Student: The target is a carboxypeptidase regulatory-like domain-containing protein from a Gemmatimonadota bacterium: MSSCRLSGVVRDPSGSPVRSALVVLLPTGVGTVTGVGGEFALHLPPGRFRLQVQAAGYKWEESEELHLSRGAVVRQEIVLTPRHPAANLRPWRERLGPRASLR

The starting antibody Fv, numbered sequentially along its heavy (H:) and light (L:) chains, is: VH: EVKLVESEGGLVQPGSSMKFSCTASGFTFSKYDMAWVRQVPGKGLEWVANINKDGSKTDYLDSLKSRFIISRDNAKNILYLQMSSLKSEDTATYYCARQSRPKRVDYWGQGTTLTVSS VL: DIVMTQSQKFMSTSVGDRVSVTCKASQNVYFYLAWYQQKPGQSPKALIYSALFRESGVPDRFTGSGSGTDFTLTINNVQSEDLAYFCQQLLRPPYTFGGGTKLEIK

Here is the predicted structure of the unmutated complex.
Amino acid sequence: MSSCRLSGVVRDPSGSPVRSALVVLLPTGVGTVTGVGGEFALHLPPGRFRLQVQAAGYKWEESEELHLSRGAVVRQEIVLTPRHPAANLRPWRERLGPRASLR
Amino acid sequence: EVKLVESEGGLVQPGSSMKFSCTASGFTFSKYDMAWVRQVPGKGLEWVANINKDGSKTDYLDSLKSRFIISRDNAKNILYLQMSSLKSEDTATYYCARQSRPKRVDYWGQGTTLTVSS
Amino acid sequence: DIVMTQSQKFMSTSVGDRVSVTCKASQNVYFYLAWYQQKPGQSPKALIYSALFRESGVPDRFTGSGSGTDFTLTINNVQSEDLAYFCQQLLRPPYTFGGGTKLEIK
């Protein structure tokens, strides 16, 4: 049985990985969540589909239609734009808790 | 600011008809799917119907399909629910709801109450 | 129709506690699940979409997890204002809701 393999990474515009992003195949709804390096992998039958990618703090994205032939191995790089491009600002009220350094 | 304002509710007799409207502001209405959701006091939420952004596709709870009609006027930014042959079990607070992508209801109206007396 | 079950109708808790609200779907809904909060006398408010992500403005003490048929809303540091929570599947119409879980604050 010949399936297709789709893999890739999800990054922000600076090239930093976007972890815990949800990558969903449309129209089926099958999905996976990116790892610490922004990586994902899916096995799927040949056909046409789109990727929808979502992550906390980012604008969601949907790919153009991908057409995979039998046995295709395809790699995609997906760039998600932060919903607030200056989102590295942290509210002053968070200074007393754990601090996340953004790039 | 996104606002959804339902028309005034009412008290009606069984067998009556009623139409709710929901006026939308603060967003481009024609770019969003819309829904009606109802809630009997002290009970859970029940999805009633939804309509896609251009009005070409509607879906209904099967038990309501013959009596309820969802529609929209994108020029006036109004969502409608026409209800006929009303029964006491239709007594509920009705919410206008905006659906967004990724799929979910992201904004709810304040609700309007229909009471169908026995 | 896809039945959404919240087996815990009521949960007793205290301010500051961590609670888990569960939701089970009768069929695989993948990640098409949302969580809503409702305070007395108010309309529902969106909390979580796609099973995992907070709506804008929702405090990080709310966390969504799960996929497929089993979903959890975790609430850290419960506040006196946290009252009722509903899940909804959004895979296909009818977009059914769970029956709700009400927190009773001691």

Tutor: Every structure and binding change here is computed, not measured.

Student: H:Pro102 rests against target Gln54 and Trp60, and L:Ser50 hydrogen-bonds to Gln54; unprefixed residues are the target's. Would threonine in place of each be a step backward?

Tutor: Yes, predicted binding worsens, and no reliable pose emerges to explain why. The starting design remains the template, our best so far.

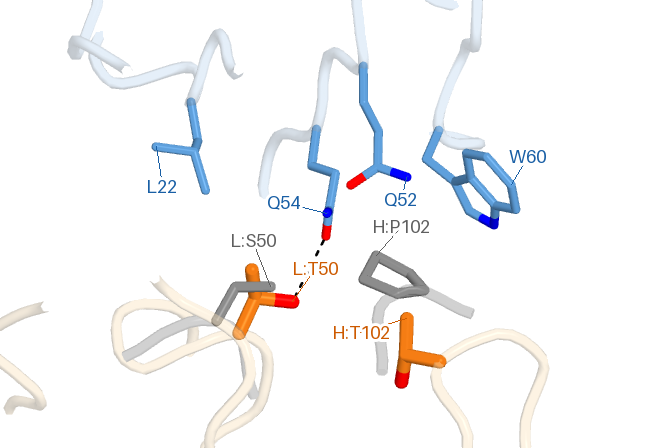
Threonine in place of H:Pro102 and L:Ser50 near Gln54 and Trp60, with old side chains gray, new ones orange and target residues blue. Here and below, any dashes link polar atoms that lie close in one sampled model; the text counts only contacts that most of the models share.

Student: H:Arg104 makes no lasting contact, while L:Phe53 covers Leu22, Gln54, Ala55 and Ala56. How would histidine in place of H:Arg104 and isoleucine in place of L:Phe53 change engagement?

Tutor: Modelled engagement strengthens, making this the template. The binder shifts, and L:Ile53 keeps all those contacts except Leu22. A compact hydrophobic group may suit the alanine patch better, though either mutation could be responsible.

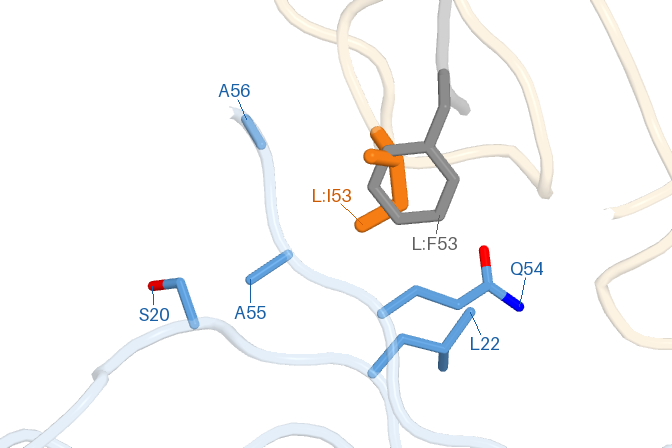
Isoleucine in place of L:Phe53, beside Gln54, Ala55 and Ala56.

Student: H:Pro102 meets Gln54 and Trp60; L:Tyr30 lies against Gly29 and Val30. With serine and phenylalanine in their respective places, is the candidate stronger or weaker?

Tutor: Stronger, as predicted, and both carry forward. In the shifted pose, L:Phe30 keeps both contacts, suggesting the hydroxyl is dispensable. H:Ser102 retains only Trp60, which gains packing from L:Tyr49 but loses a backbone hydrogen bond with H:Arg101. Neither mutation can take sole credit.

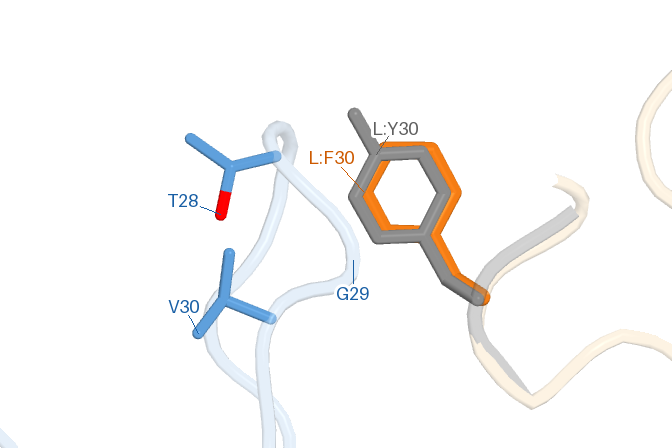
Phenylalanine in place of L:Tyr30, beside Gly29 and Val30.

Student: L:Tyr32 grazes Val24, Leu26 and Gly29; L:Leu52 brushes Leu22 and Val33. Would lysine in place of L:Tyr32 and isoleucine in place of L:Leu52 be a setback?

Tutor: No, a predicted step forward, and the new template. The pose moves: L:Ile52 settles against Leu22 and Val33, L:Lys32 has no stable partner, and L:Tyr49 loses its Trp60 packing. Isoleucine's branching may fit this hydrophobic strand surface better, although lysine could also contribute.

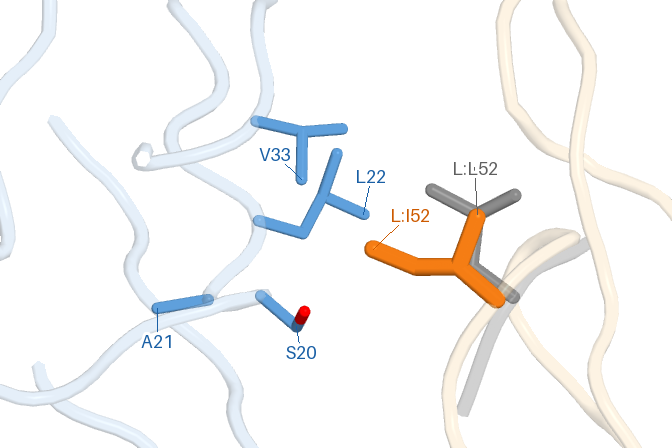
Isoleucine in place of L:Leu52, beside Leu22 and Val33.

Student: L:Ile53 spans Gln54, Ala55 and Ala56, and L:Arg54 just reaches Ala56. How would leucine in place of L:Ile53 and tyrosine in place of L:Arg54 affect engagement?

Tutor: It weakens greatly in the model. The binder moves, with L:Tyr54 taking over Ala56 from L:Leu53. That handover may disturb the loop's fit.

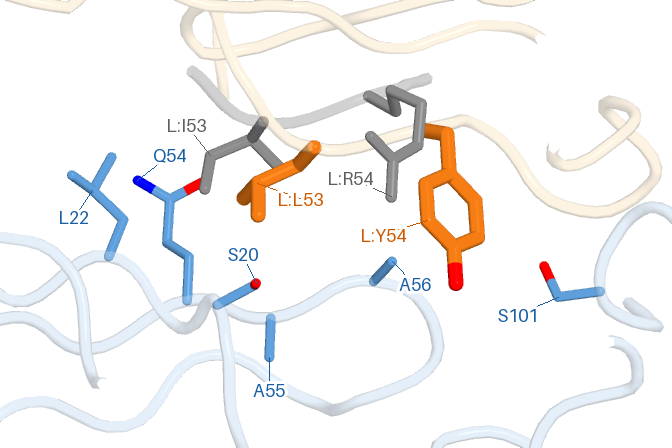
Leucine in place of L:Ile53 and tyrosine in place of L:Arg54, near Ala55 and Ala56.

Student: L:Phe30 covers Gly29 and Val30, while L:Arg54 skims Ala56. Does histidine in place of L:Phe30, with leucine in place of L:Arg54, make a stronger or weaker binder?

Tutor: A weaker one, by prediction. In an altered pose, L:His30 keeps Gly29 and hydrogen-bonds to Thr28's backbone but loses Val30; L:Leu54 only skims Ala56. The bond may not repay the lost hydrophobic contact.

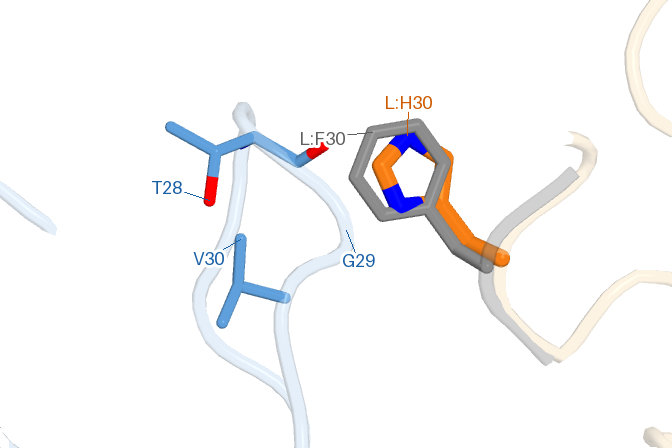
Histidine in place of L:Phe30, beside Thr28, Gly29 and Val30.

Student: L:Ser50 bonds to Gln54, and L:Ile52 sits against Leu22 and Val33. Would lysine and glutamine in their respective places be a step backward?

Tutor: Yes, computed binding worsens sharply, with no dependable pose. Lysine may be too long for serine's spot, and glutamine too polar for the hydrophobic patch.

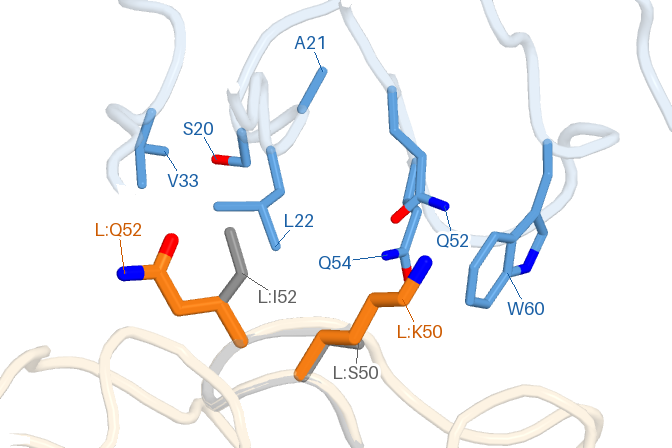
Lysine in place of L:Ser50 and glutamine in place of L:Ile52, overlaid on the template pose near Gln54 and Val33.

Student: L:Phe31 contacts Leu22 and Gly31; L:Ile52 contacts Leu22 and Val33. How would methionine in place of L:Phe31 and leucine in place of L:Ile52 change engagement?

Tutor: Predicted engagement falls steeply, and the pose is uncertain. Both replacements are hydrophobic, so shape probably matters around Leu22.

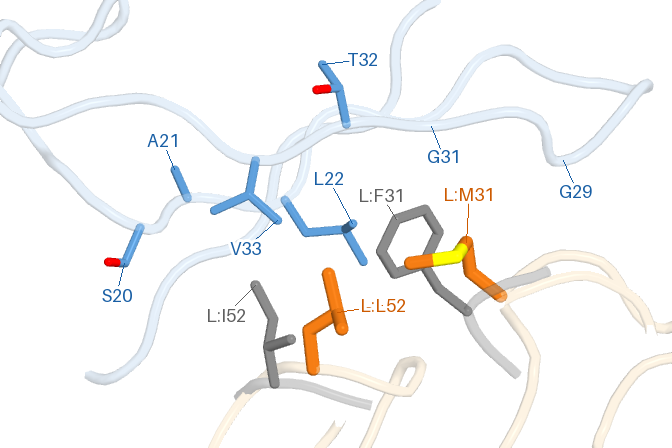
Methionine in place of L:Phe31 and leucine in place of L:Ile52, near Leu22, Gly31 and Val33.

Student: L:Phe30 and L:Phe31 together cover Gly29, Val30, Gly31 and Leu22. With isoleucine in place of the first and serine in place of the second, is binding stronger or weaker?

Tutor: Much weaker in the prediction, which settles on no clear pose. Flat rings may lie against exposed glycine backbone in a way these replacements cannot.

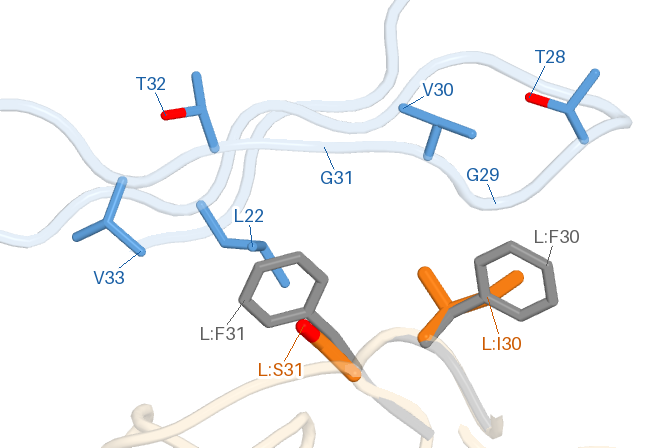
Isoleucine in place of L:Phe30 and serine in place of L:Phe31, overlaid on the template pose near Gly29 and Gly31.

Student: H:Ser102 touches Trp60, and L:Phe31 touches Leu22 and Gly31. Would asparagine in place of H:Ser102 and aspartate in place of L:Phe31 set the binder back?

Tutor: Yes, expected binding is far worse, without a trustworthy pose. Burying a charge against Leu22 is plausibly costly, though asparagine may share the blame.

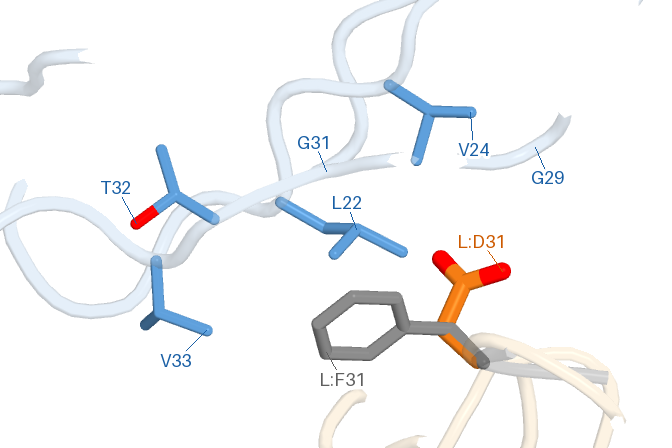
Aspartate in place of L:Phe31, overlaid on the template pose near Leu22 and Gly31.

Student: H:Ser102 leans on Trp60, and L:Ser50 bonds to Gln54. What would threonine and glycine in their respective places do to engagement?

Tutor: Weaken it greatly, the model says. H:Thr102 keeps Trp60, but L:Gly50 merely grazes Leu22, and the shifted binder loses H:Arg101's salt bridge to Glu62. Losing both polar links probably matters.

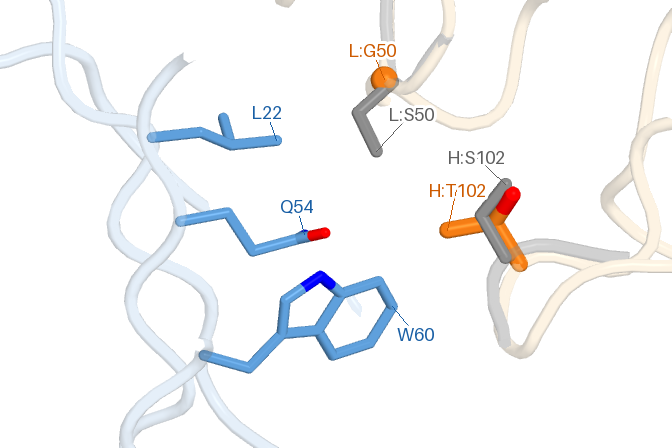
Threonine in place of H:Ser102 and glycine in place of L:Ser50 near Trp60 and Gln54, with the template overlaid on the new pose.

Student: Framework residue L:Tyr49 brushes Gln54, Trp60 and Arg83; L:Ile52 presses on Leu22 and Val33. Is the candidate stronger or weaker with isoleucine in place of L:Tyr49 and leucine in place of L:Ile52?

Tutor: Weaker, as modelled. L:Ile49 packs against Trp60, but L:Leu52 hardly reaches its two partners, a loss that may outweigh the gain.

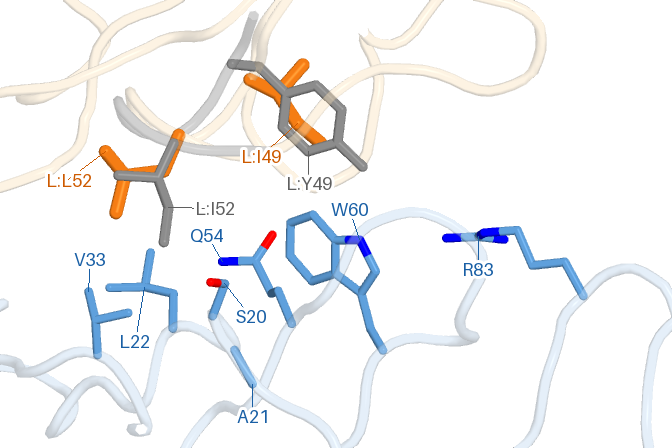
Isoleucine in place of L:Tyr49 and leucine in place of L:Ile52, near Trp60, Leu22 and Val33.

Student: L:Phe30 meets Gly29 and Val30; L:Ile53 meets Gln54, Ala55 and Ala56. Would restoring tyrosine in place of L:Phe30 and phenylalanine in place of L:Ile53 be a step backward?

Tutor: Yes, a large predicted one. L:Phe53 regains Leu22, but L:Tyr30 misses Val30 and L:Ile52 loses Val33. The bulkier residues may prevent close packing on those valines.

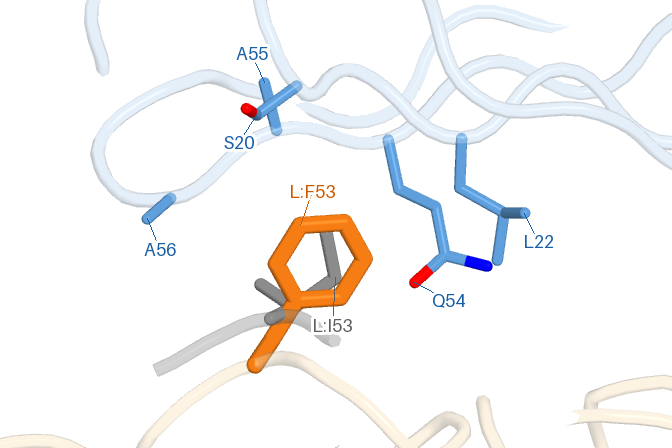
Phenylalanine in place of L:Ile53, beside Leu22, Gln54 and Ala56.

Student: H:Arg101 lies against Trp60 and pairs with Glu62; L:Ser50 bonds to Gln54. How would tyrosine in place of H:Arg101 and aspartate in place of L:Ser50 alter engagement?

Tutor: Computed engagement drops sharply, leaving the pose unresolved. Tyrosine cannot form the salt bridge, and aspartate may bury an unpaired charge.

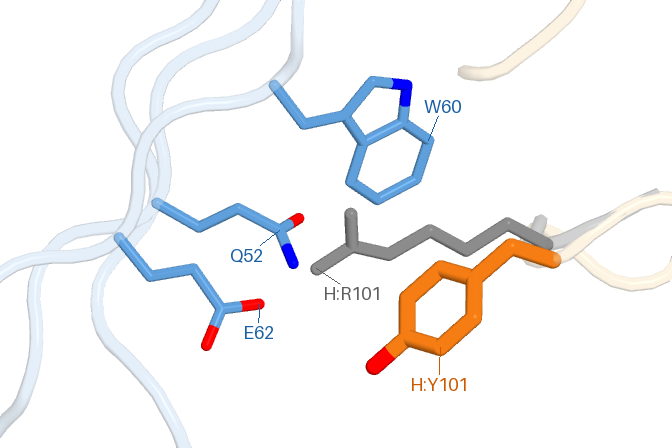
Tyrosine in place of H:Arg101, overlaid on the template pose near Trp60 and Glu62.

Student: L:Tyr49 skims Gln54, Trp60 and Arg83, while L:Ile52 rests on Leu22 and Val33. Is binding stronger or weaker with threonine and leucine in their respective places?

Tutor: Predicted binding is weaker. L:Thr49 finds no consistent contact, and L:Leu52 again sits loosely. That recurrence implicates leucine without isolating it.

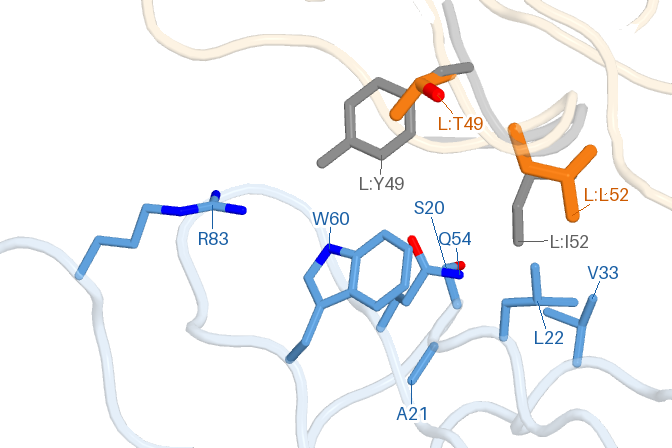
Threonine in place of L:Tyr49 and leucine in place of L:Ile52, near Trp60, Leu22 and Val33.

Student: L:Ile52 covers Leu22 and Val33, and L:Ile53 covers Gln54 through Ala56. Would valine in place of L:Ile52 and glutamine in place of L:Ile53 lose ground?

Tutor: Yes, modelled binding worsens greatly. The pose changes, and L:Val52 keeps only Val33. L:Gln53 touches Ala55 and hydrogen-bonds to the backbones of Ser20 and Ala56, apparently too little to replace the lost packing.

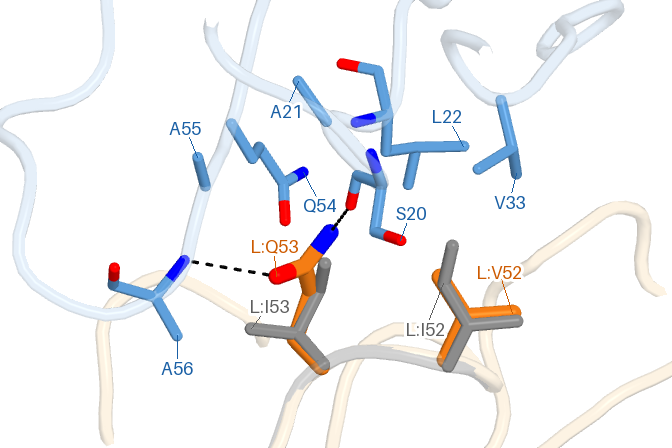
Valine in place of L:Ile52 and glutamine in place of L:Ile53 near Ser20, Val33 and Ala56, with the template overlaid on the new pose.

Student: H:Arg101 engages Trp60 and Glu62; L:Phe30 engages Gly29 and Val30. How would leucine in place of H:Arg101 and aspartate in place of L:Phe30 change binding?

Tutor: It is predicted to weaken severely, with no convincing pose. Removing a salt bridge and a packing ring together is a likely cause.

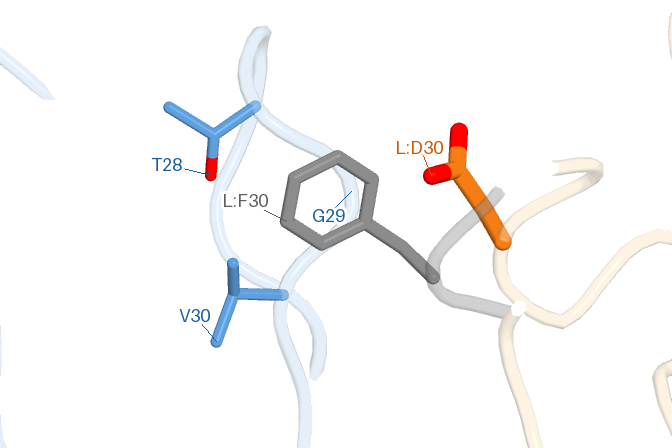
Aspartate in place of L:Phe30, beside Gly29 and Val30.

Student: L:Tyr49 grazes Gln54, Trp60 and Arg83; L:Ile53 spans Gln54 through Ala56. Does isoleucine in place of L:Tyr49, with valine in place of L:Ile53, give a stronger or weaker binder?

Tutor: A far weaker one, by prediction. The binder repositions, L:Ile49 only brushes Gln54 and Trp60, and L:Val53 loses Ala56. Valine may be too short to span the patch.

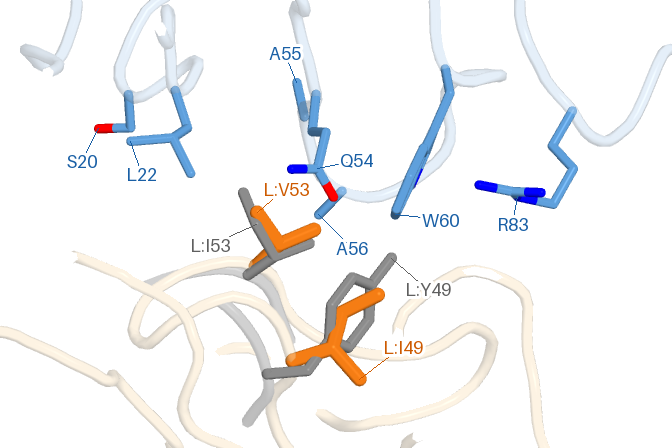
Isoleucine in place of L:Tyr49 and valine in place of L:Ile53, near Gln54, Ala56 and Trp60.

Student: Which design comes out best?

Tutor: The fourth candidate, predicted to bind far better than the start. It carries H:Ser102, H:His104, L:Phe30, L:Lys32, L:Ile52 and L:Ile53, and its interface is confidently modelled: VH: EVKLVESEGGLVQPGSSMKFSCTASGFTFSKYDMAWVRQVPGKGLEWVANINKDGSKTDYLDSLKSRFIISRDNAKNILYLQMSSLKSEDTATYYCARQSRSKHVDYWGQGTTLTVSS VL: DIVMTQSQKFMSTSVGDRVSVTCKASQNVFFKLAWYQQKPGQSPKALIYSAIIRESGVPDRFTGSGSGTDFTLTINNVQSEDLAYFCQQLLRPPYTFGGGTKLEIK

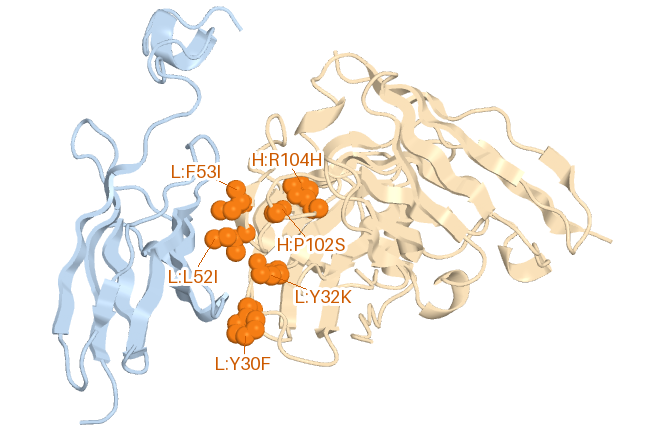
The final complex, target pale blue and binder pale orange, with mutated side chains as orange spheres.

Student: What does this target want from a binder?

Tutor: The predictions favor closely fitted hydrophobic groups from the light chain: flat rings at L:Phe30 and L:Phe31 over Gly29 through Gly31 and Leu22, L:Ile52 against Leu22 and Val33, and L:Ile53 across Gln54 through Ala56. They also favor the small hydroxyl side chain of L:Ser50 bonding to Gln54, and the positive H:Arg101 pairing with Glu62 while it and the small H:Ser102 rest on Trp60.

Because the mutations come in pairs, individual preferences are inferences. Still, the predictions argue against removing either polar link, trading hydrophobic packing for polar or charged groups, or treating leucine and valine as substitutes for those two isoleucines.